# Mutating an antibody Fv against a nucleotidyl transferase domain

The target, a polymerase nucleotidyl transferase domain-containing protein from Pseudomonadota: MKPSLLLQSRKKEILAVFGKYPLICNPRVFGSVSRGDDTENSDIDLLVDAKTGTTLLDLGGLQEELQKLLGIKVDLLTPDDISAHFRDKVLTEAVAL

The starting antibody Fv: VH: QVQLVQSGGGVVQPGRSLKLSCLASGYTGDNYILNWVKQRPGRGLEWIGRIDMDDGDTHYNQDFKDRFTISRDKSKNTLYLQMNSLRPEDTAVYYCARLSYTSIADWGQGTLVTVSS VL: DIQMTQSPSTLSASVGDRVTITCKASENVGHLLSWYQQKPGKAPKLLIYGFYRLQTGVPSRFSGSGSGTDFTLTISSLQPDDFATYYCGQSYSDPVTFGQGTKVEVK

In silico complex, binder last:
């Protein structure tokens, strides 16, 4: 199943997982899924905002839980994790989950 | 799994030119930015530049821009480094490497270029 | 250009030792600091990206920490496979730059 279809079909469960992490917000999808050109082998690239107080353990825990739920590699990134070369492109193309 | 397979190295005389190749395969990701990195024997790593394999946009380390040209053939998934007016200090292993959203991540095996009389 | 300075240049250690390598950037590089391992005749291998994020397949004895300009790679218990040269690199601003390397060798 393509990641784009998986995200759509599991949206309620995904949002429930985000609810466990109140300091991590504004989940968006970018990359091939956001452009609509994903394949069954594509990863899921997610962009979030981390409020003050968010720890590295919070971000890692959320990423691992999403990977377990979806069975696909998930890269959970904040704007500060994206190189300057890509940052404006990613922010422009990202689509709300 | 991204794989980068390099070719085109060798021994050349000063003042000559050489074109290195890097064949990319197994790439299914969302970004397609390839880089060249130089490593002189027993020395650290120097970034030469990068190219967007989709649109051909290039960015160079200014130290290399006058003699080195990065190009690609999109239909062959191949990255090139054209090196002109070669000098003994260009003797190095040259790596191609993929830039992910976060870092230079996947590296080719390296190509040795030796510039000597 | 952002200069990356590693310490120490060479480190002698025994299997089981805790090893710490530091990297100092001349300017703030945000999160965009990576650590690489390189063995003789081999390409660099990405260990850590985003200064703390462990690359897939890298043993958990490797960890990264730091902020802004000061970063640390730690090997909690050195293994025989870990004798190598380590580089930090920044991709925050062009040109991409790397530290001069730290050689970890048998004591």
């Amino acid at each position: 199943m393509k990641p784009s279809l998986l995200l759509q079909s599991r949206k309620k469960e995904i949002l429930a997982v985000f609810g466990k992490y109140p300091l991590i917000c504004n989940p968006r999808v970018f990359g091939s899924v956001s452009r609509g050109d994903d394949t069954e082998n594509s990863d899921i690239d997610l962009l979030v905002d981390a409020k003050t107080g968010t720890t590295l353990l919070d971000l890692g825990g959320l990423q691992e839980e999403l990977q377990k739920l979806l069975g696909i590699k998930v890269d959970l990134l904040t704007p500060d994790d994206i190189s300057a070369h890509f940052r404006d492109k990613v922010l422009t193309e990202a689509v709300a989950l | 799994q991204v794989q980068l397979v390099q070719s085109g190295g060798g021994v050349v005389q000063p003042g000559r030119s050489l074109k290195l190749s890097c064949l990319a395969s197994g790439y299914t990701g969302d970004n397609y930015i390839l880089n060249w990195v130089k490593q002189r024997p027993g020395r650290g790593l120097e970034w030469i530049g990068r190219i967007d394999m989709d649109d051909g946009d290039t960015h160079y380390n200014q130290d290399f821009k006058d003699r080195f040209t990065i190009s690609r053939d999109k239909s062959k998934n191949t990255l090139y480094l054209q090196m002109n007016s070669l000098r003994p200090e260009d003797t190095a292993v040259y790596y191609c490497a993929r830039l992910s959203y976060t870092s230079i991540a996947d590296w080719g095996q390296g190509t040795l270029v030796t510039v000597s009389s | 250009d952002i200069q990356m300075t590693q310490s120490p240049s060479t480190l002698s250690a025994s299997v089981g030792d805790r090893v710490t390598i530091t990297c100092k950037a001349s300017e703030n590089v945000g999160h965009l600091l990576s650590w690489y391992q390189q063995k003789p005749g081999k390409a660099p291998k990405l260990l850590i990206y985003g200064f703390y994020r462990l690359q897939t397949g890298v043993p958990s004895r490797f960890s990264g920490s730091g902020s802004g300009t000061d970063f640390t790679l730690t090997i909690s218990s050195l293994q025989p496979d870990d004798f190598a040269t380590y580089y930090c690199g920044q991709s925050y601003s062009d040109p991409v730059t790397f530290g001069q390397g730290t050689k970890v060798e048998v004591k």

HC and LC mark the antibody's heavy and light chains, each numbered sequentially. The target's site combines hydrophobic residues (F30, L56, L77, F86, V90) with polar and charged ones (R35, D81, S83, H85). Initially, HC CDR-H1 and CDR-H3 gather around target F86, while LC CDR-L1 and CDR-L2 meet target D81 and L56.

Every structure and binding outcome here is a prediction, with no measured affinity behind it. Each variant is built on and compared with the template, the top design at that point.

1. Q: What do HC D30Y, S100R and T102L do? A: Predicted binding is much weaker. In the template, HC D30 forms a salt bridge with target R35, HC S100 grazes target F86, and HC T102 rests on target L77. All the replacements are bulkier, so crowding is plausible, but the variant has no reliable pose to check.

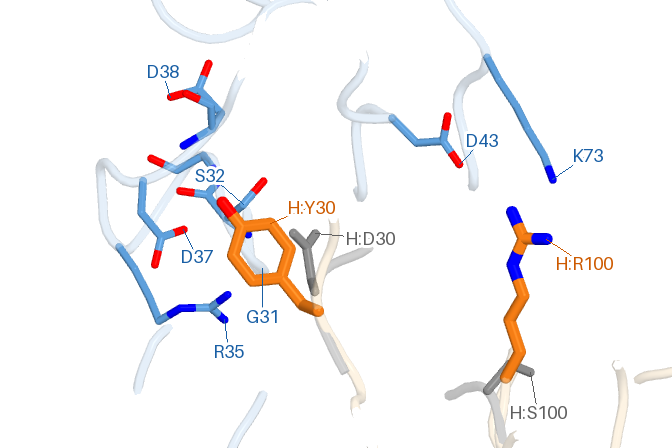
HC D30Y and S100R, laid onto the template's pose near target S32, R35 and D43, with old side chains gray, new ones orange and target residues blue. These views use one predicted model apiece and draw its polar contacts as dashes; the text goes by what most predictions agree on, which may be fewer bonds.

2. Q: How do HC N31I, S100M and T102S fare? A: Computed binding goes down. The first two put hydrophobic side chains in place of polar ones beside target F86, while serine removes a methyl group from the position against target L77. The new placement is uncertain, leaving the cause open.

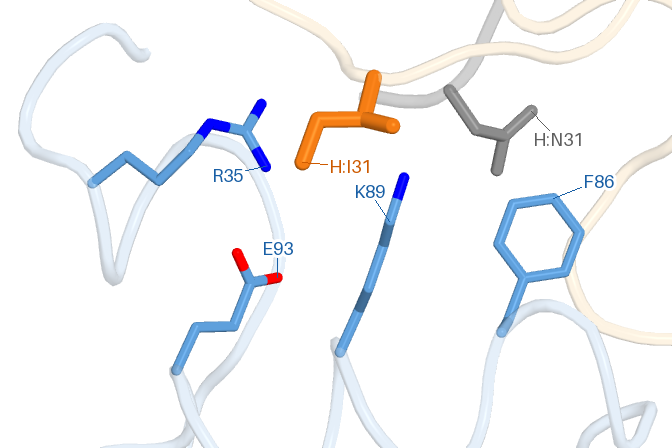
HC N31I with target R35, F86, K89 and E93.

3. Q: What about HC R50Y with LC S91D? A: The pair is favored by the calculation and becomes the template. In CDR-H2, HC R50 only brushed target H85, whereas tyrosine settles against it. LC D91, in CDR-L3, lightly touches target S83, A84 and H85. Target H85 also gains a hydrogen bond from LC D94 and loses contact with HC I33. An aromatic ring and nearby carboxylates plausibly suit this histidine, though the mutations' shares cannot be separated.

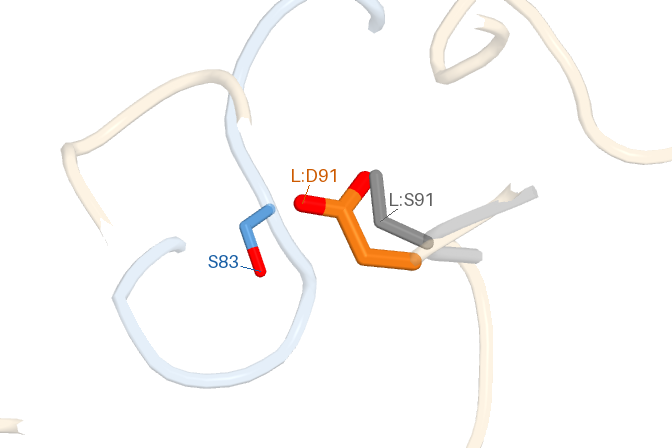
LC S91D beside target S83.

4. Q: What happens with HC Y101S and LC L32Y? A: This variant is predicted to bind much worse and cannot be placed with confidence. In the template, HC Y101 of CDR-H3 lies against target F30, G31, F86 and V90, with a backbone-to-backbone hydrogen bond to target S83. Serine probably leaves that hydrophobic patch uncovered, while tyrosine may crowd target I82 and S83, where LC L32 sits.

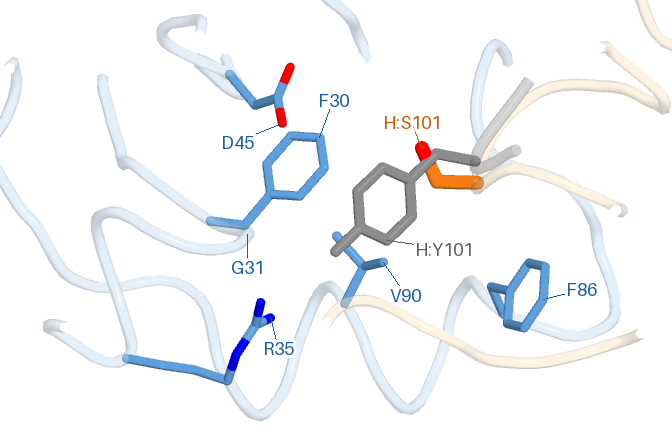
HC Y101S with target F30, F86 and V90.

5. Q: And HC L99N, Y101D and T102Y? A: Computed binding drops sharply. These CDR-H3 positions cover target H85, F86, F30 and L77 in the template. No trustworthy pose emerges, but aspartate at HC 101 is a suspect, since burying a charge among hydrophobic side chains is costly.

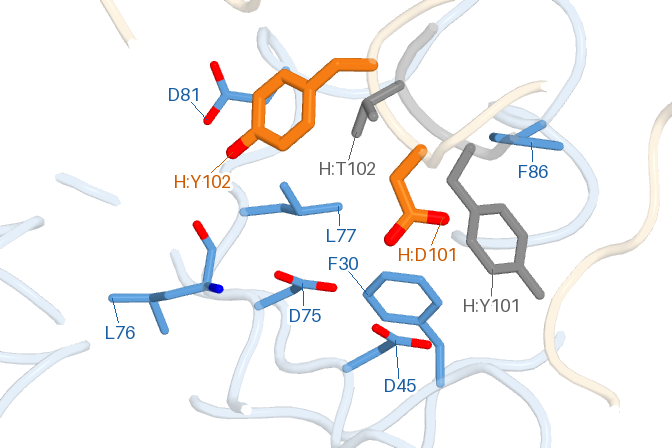
HC Y101D and T102Y near target F30, L77 and F86.

6. Q: How do HC Y101D and T102I combine with LC Y49R? A: The calculation strongly disfavors them, and the pose is unresolved. The ring at HC 101 is gone again, and so is the framework tyrosine, LC Y49, that hydrogen-bonds to target D75. Isoleucine could suit target L77 and arginine could suit target D75, but any benefit is hidden.

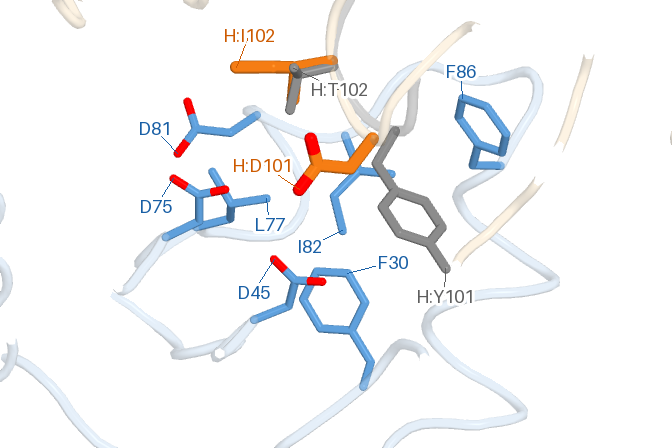
HC Y101D and T102I near target F30, L77 and F86.

7. Q: What follows from HC Y27R, HC Y101F and LC R53W? A: Predicted binding is weaker. HC F101 keeps the main hydrophobic contacts and the backbone bond. HC R27 reaches target N41 and forms a salt bridge with target D43, where tyrosine only skimmed target R35. LC W53 turns to target L56, L59 and G60, giving up arginine's salt bridge to target D81, hydrogen bond to the target L76 backbone and contact with target L77. LC T56 also loses its hydrogen bond to target K73. These LC losses may outweigh the gains.

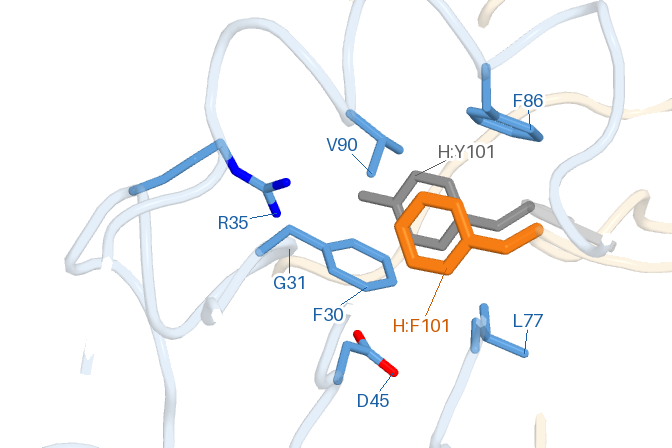
HC Y101F with target F30, D45, F86 and V90.

8. Q: What is the effect of HC S100F with LC F51W and R53F? A: The variant is predicted to bind far worse, with no dependable pose. HC S100 barely reaches target S83 and F86, and LC F51 already leans on target L56, so larger side chains may not fit. Phenylalanine also cannot reproduce the polar bonds of LC R53.

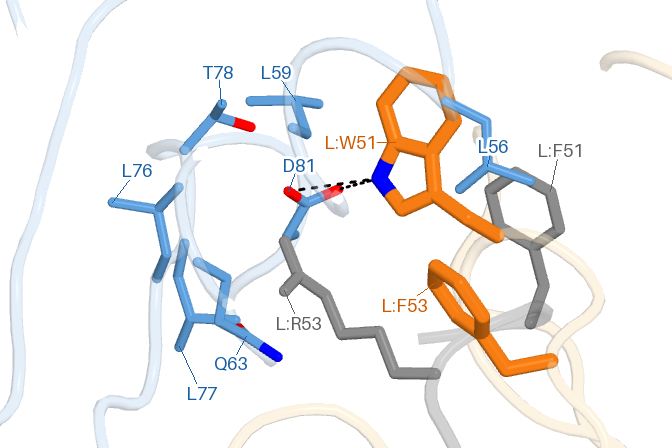
LC R53F and F51W near target L56, L77 and D81.

9. Q: Where do HC Y101K and LC R53F lead? A: Computed binding falls steeply. The geometry is uncertain, but lysine swaps a ring for a charge at the target's hydrophobic patch, and phenylalanine removes the salt bridge to target D81. Either could be responsible.

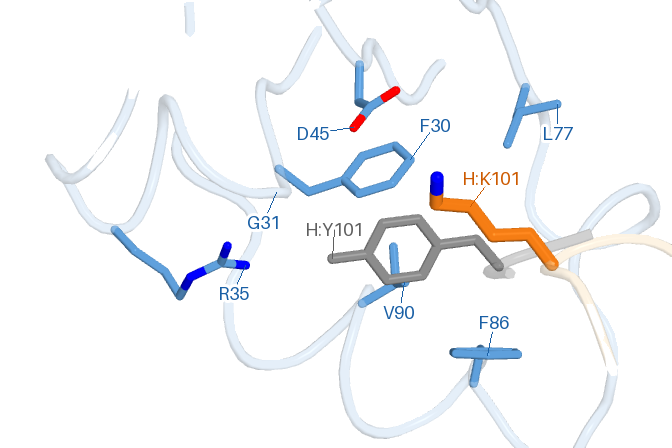
HC Y101K with target F30, F86 and V90.

10. Q: What do HC D30S and LC Y92F change? A: Predicted binding is about the same, and the template stays. HC S30 makes no lasting contact, shedding both a salt bridge to target R35 and a like-charge approach to target D45, effects that may cancel. LC 92 just grazes target A84 with either ring.

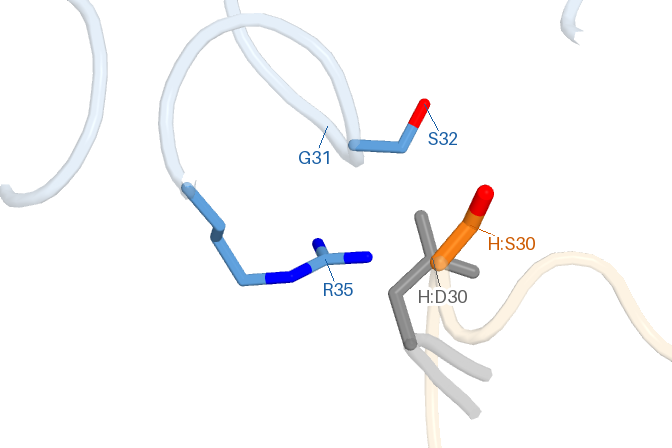
HC D30S with target G31, S32 and R35.

11. Q: How do HC Y32L, HC L99D and LC H31R fare? A: Computed binding goes up, and all three enter the template. In CDR-L1, LC H31 touched target D80 and hydrogen-bonded to target D81; arginine makes a salt bridge with D81, a natural match for this acidic spot. HC D99 keeps leucine's contact with target F86 but not H85, and HC 32 stays off the target. Elsewhere, HC D52 gains a salt bridge to target K89 and LC D91 closes on target S83, though HC D30 nears the like charge of target D37. The new salt bridges may explain the gain.

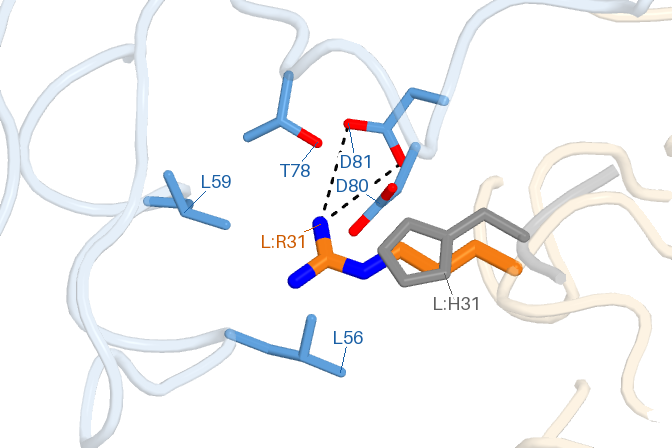
LC H31R with target T78, D80 and D81.

12. Q: What about HC Y50F, HC Y101G and LC L32Q? A: Predicted binding is far weaker, and no convincing pose forms. Glycine leaves no side chain for target F30, F86 and V90, probably the largest cost. The other mutations remove a hydroxyl beside target H85 and put a polar group against target I82.

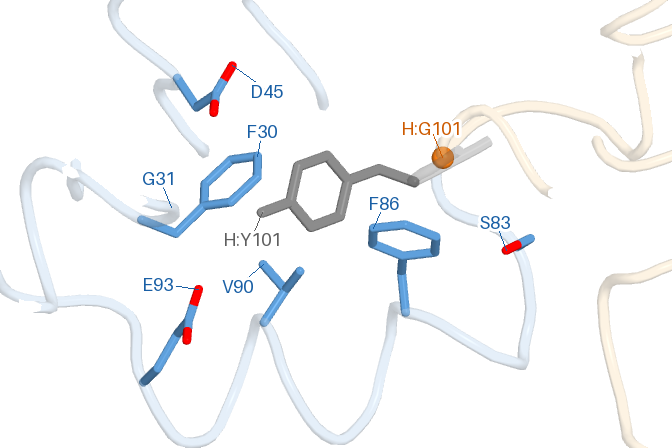
HC Y101G with target F30, F86 and V90.

13. Q: What happens with HC Y27R and N31S? A: This CDR-H1 pair is predicted to bind better and is carried forward. HC R27 touches target S42, where tyrosine had no stable contact, and HC S31 drops asparagine's faint contacts with target R35, K89 and E93. HC D30 loses its salt bridge to target R35 and trades a like-charge neighbor, target D37, for target D45. These contacts do not clearly explain the gain.

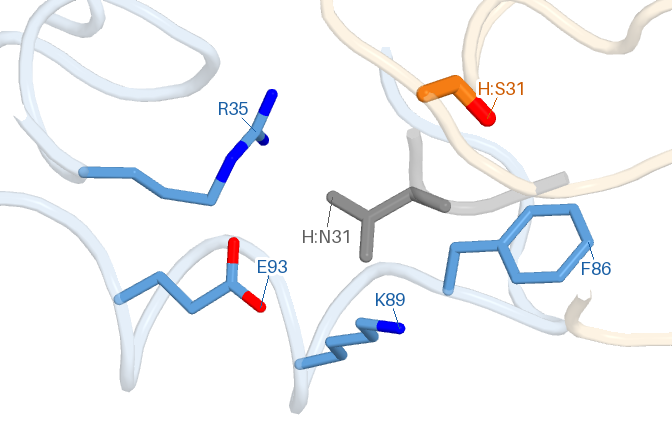
HC N31S with target R35, F86, K89 and E93.

14. Q: What do HC R27G and Y101L do? A: They are heavily disfavored by the calculation. HC G27 loses target S42. HC L101 keeps target F30, F86 and the backbone bond, but touches target L77 instead of V90. HC D30 loses hydrogen bonds to target S32 and R35, and neither its escape from target D45 nor new contacts from HC I33 and D99 to target H85 compensate. Leucine may fill the patch less well than a ring, or glycine may loosen CDR-H1.

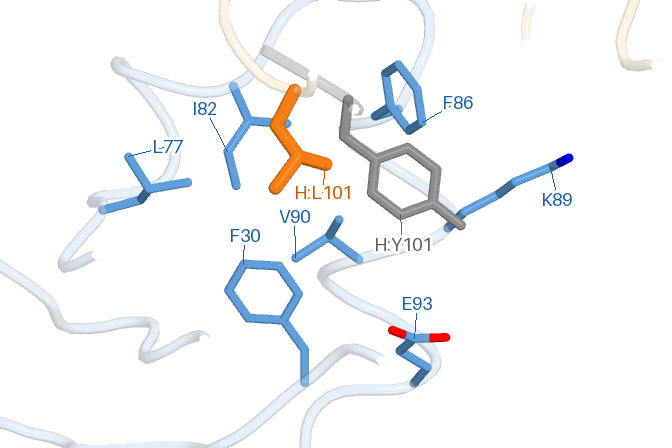
HC Y101L with target F30, L77, F86 and V90.

15. Q: How do HC D30E and LC L32P fare? A: Predicted binding is weaker. HC D30 nestles against target G31 and hydrogen-bonds to target S32 and R35, while the longer glutamate merely brushes R35. Proline only skims target D81, I82 and S83, which leucine covered. LC R31 gains contact with target D80 and D81, apparently too little to offset the looser fit.

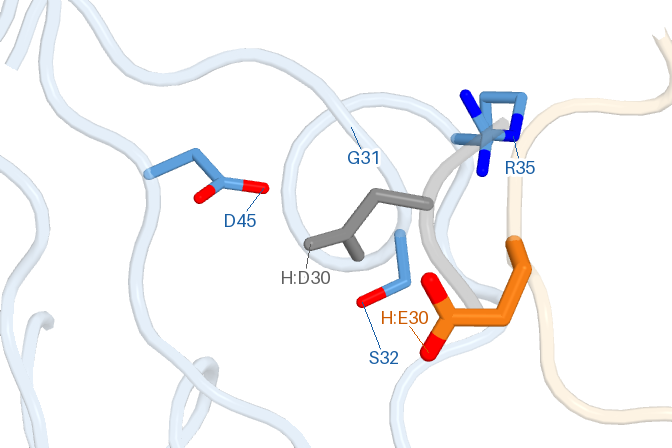
HC D30E with target G31, S32, R35 and D45.

The best design overall is variant 13, carrying HC Y27R, N31S, Y32L, R50Y and L99D with LC H31R and S91D. It is predicted to bind far better than the start, with a moderately confident interface.

Its sequence: VH: QVQLVQSGGGVVQPGRSLKLSCLASGRTGDSLILNWVKQRPGRGLEWIGYIDMDDGDTHYNQDFKDRFTISRDKSKNTLYLQMNSLRPEDTAVYYCARDSYTSIADWGQGTLVTVSS VL: DIQMTQSPSTLSASVGDRVTITCKASENVGRLLSWYQQKPGKAPKLLIYGFYRLQTGVPSRFSGSGSGTDFTLTISSLQPDDFATYYCGQDYSDPVTFGQGTKVEVK

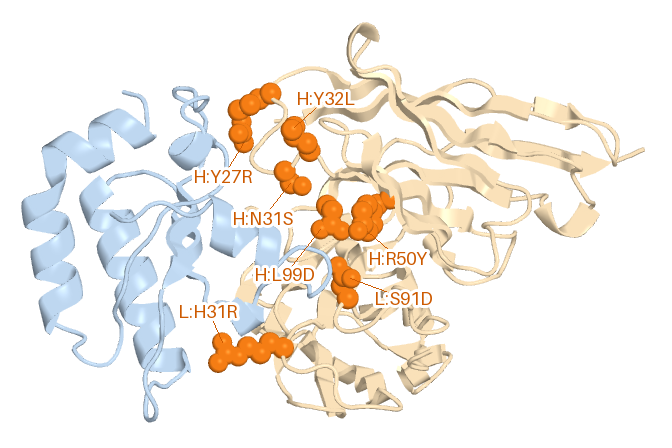
The final complex, with the target pale blue, the binder pale orange and side chains that differ from the start as orange spheres.

So what does this target want? Mutations always came in groups, so single-position lessons are inferences. The predictions favor an aromatic ring at HC 101 against target F30, F86 and V90. Tyrosine is in every favored design, and phenylalanine came with the mildest predicted loss among its replacements. They favor positive side chains at the acidic edge, LC R31 and R53 at target D81, and a negative one, HC D52, at target K89. Around target S83 and H85, they favor HC Y50 with the hydrogen-bonding carboxylates of LC D91 and D94.

Favored designs also keep LC L32 on target I82, HC T102 on target L77, LC F51 and Y52 on target L56, and LC Y49 on target D75. The predictions argue against small, charged or aliphatic residues at HC 101, aromatics at LC 53, and added bulk at HC 30 or 100.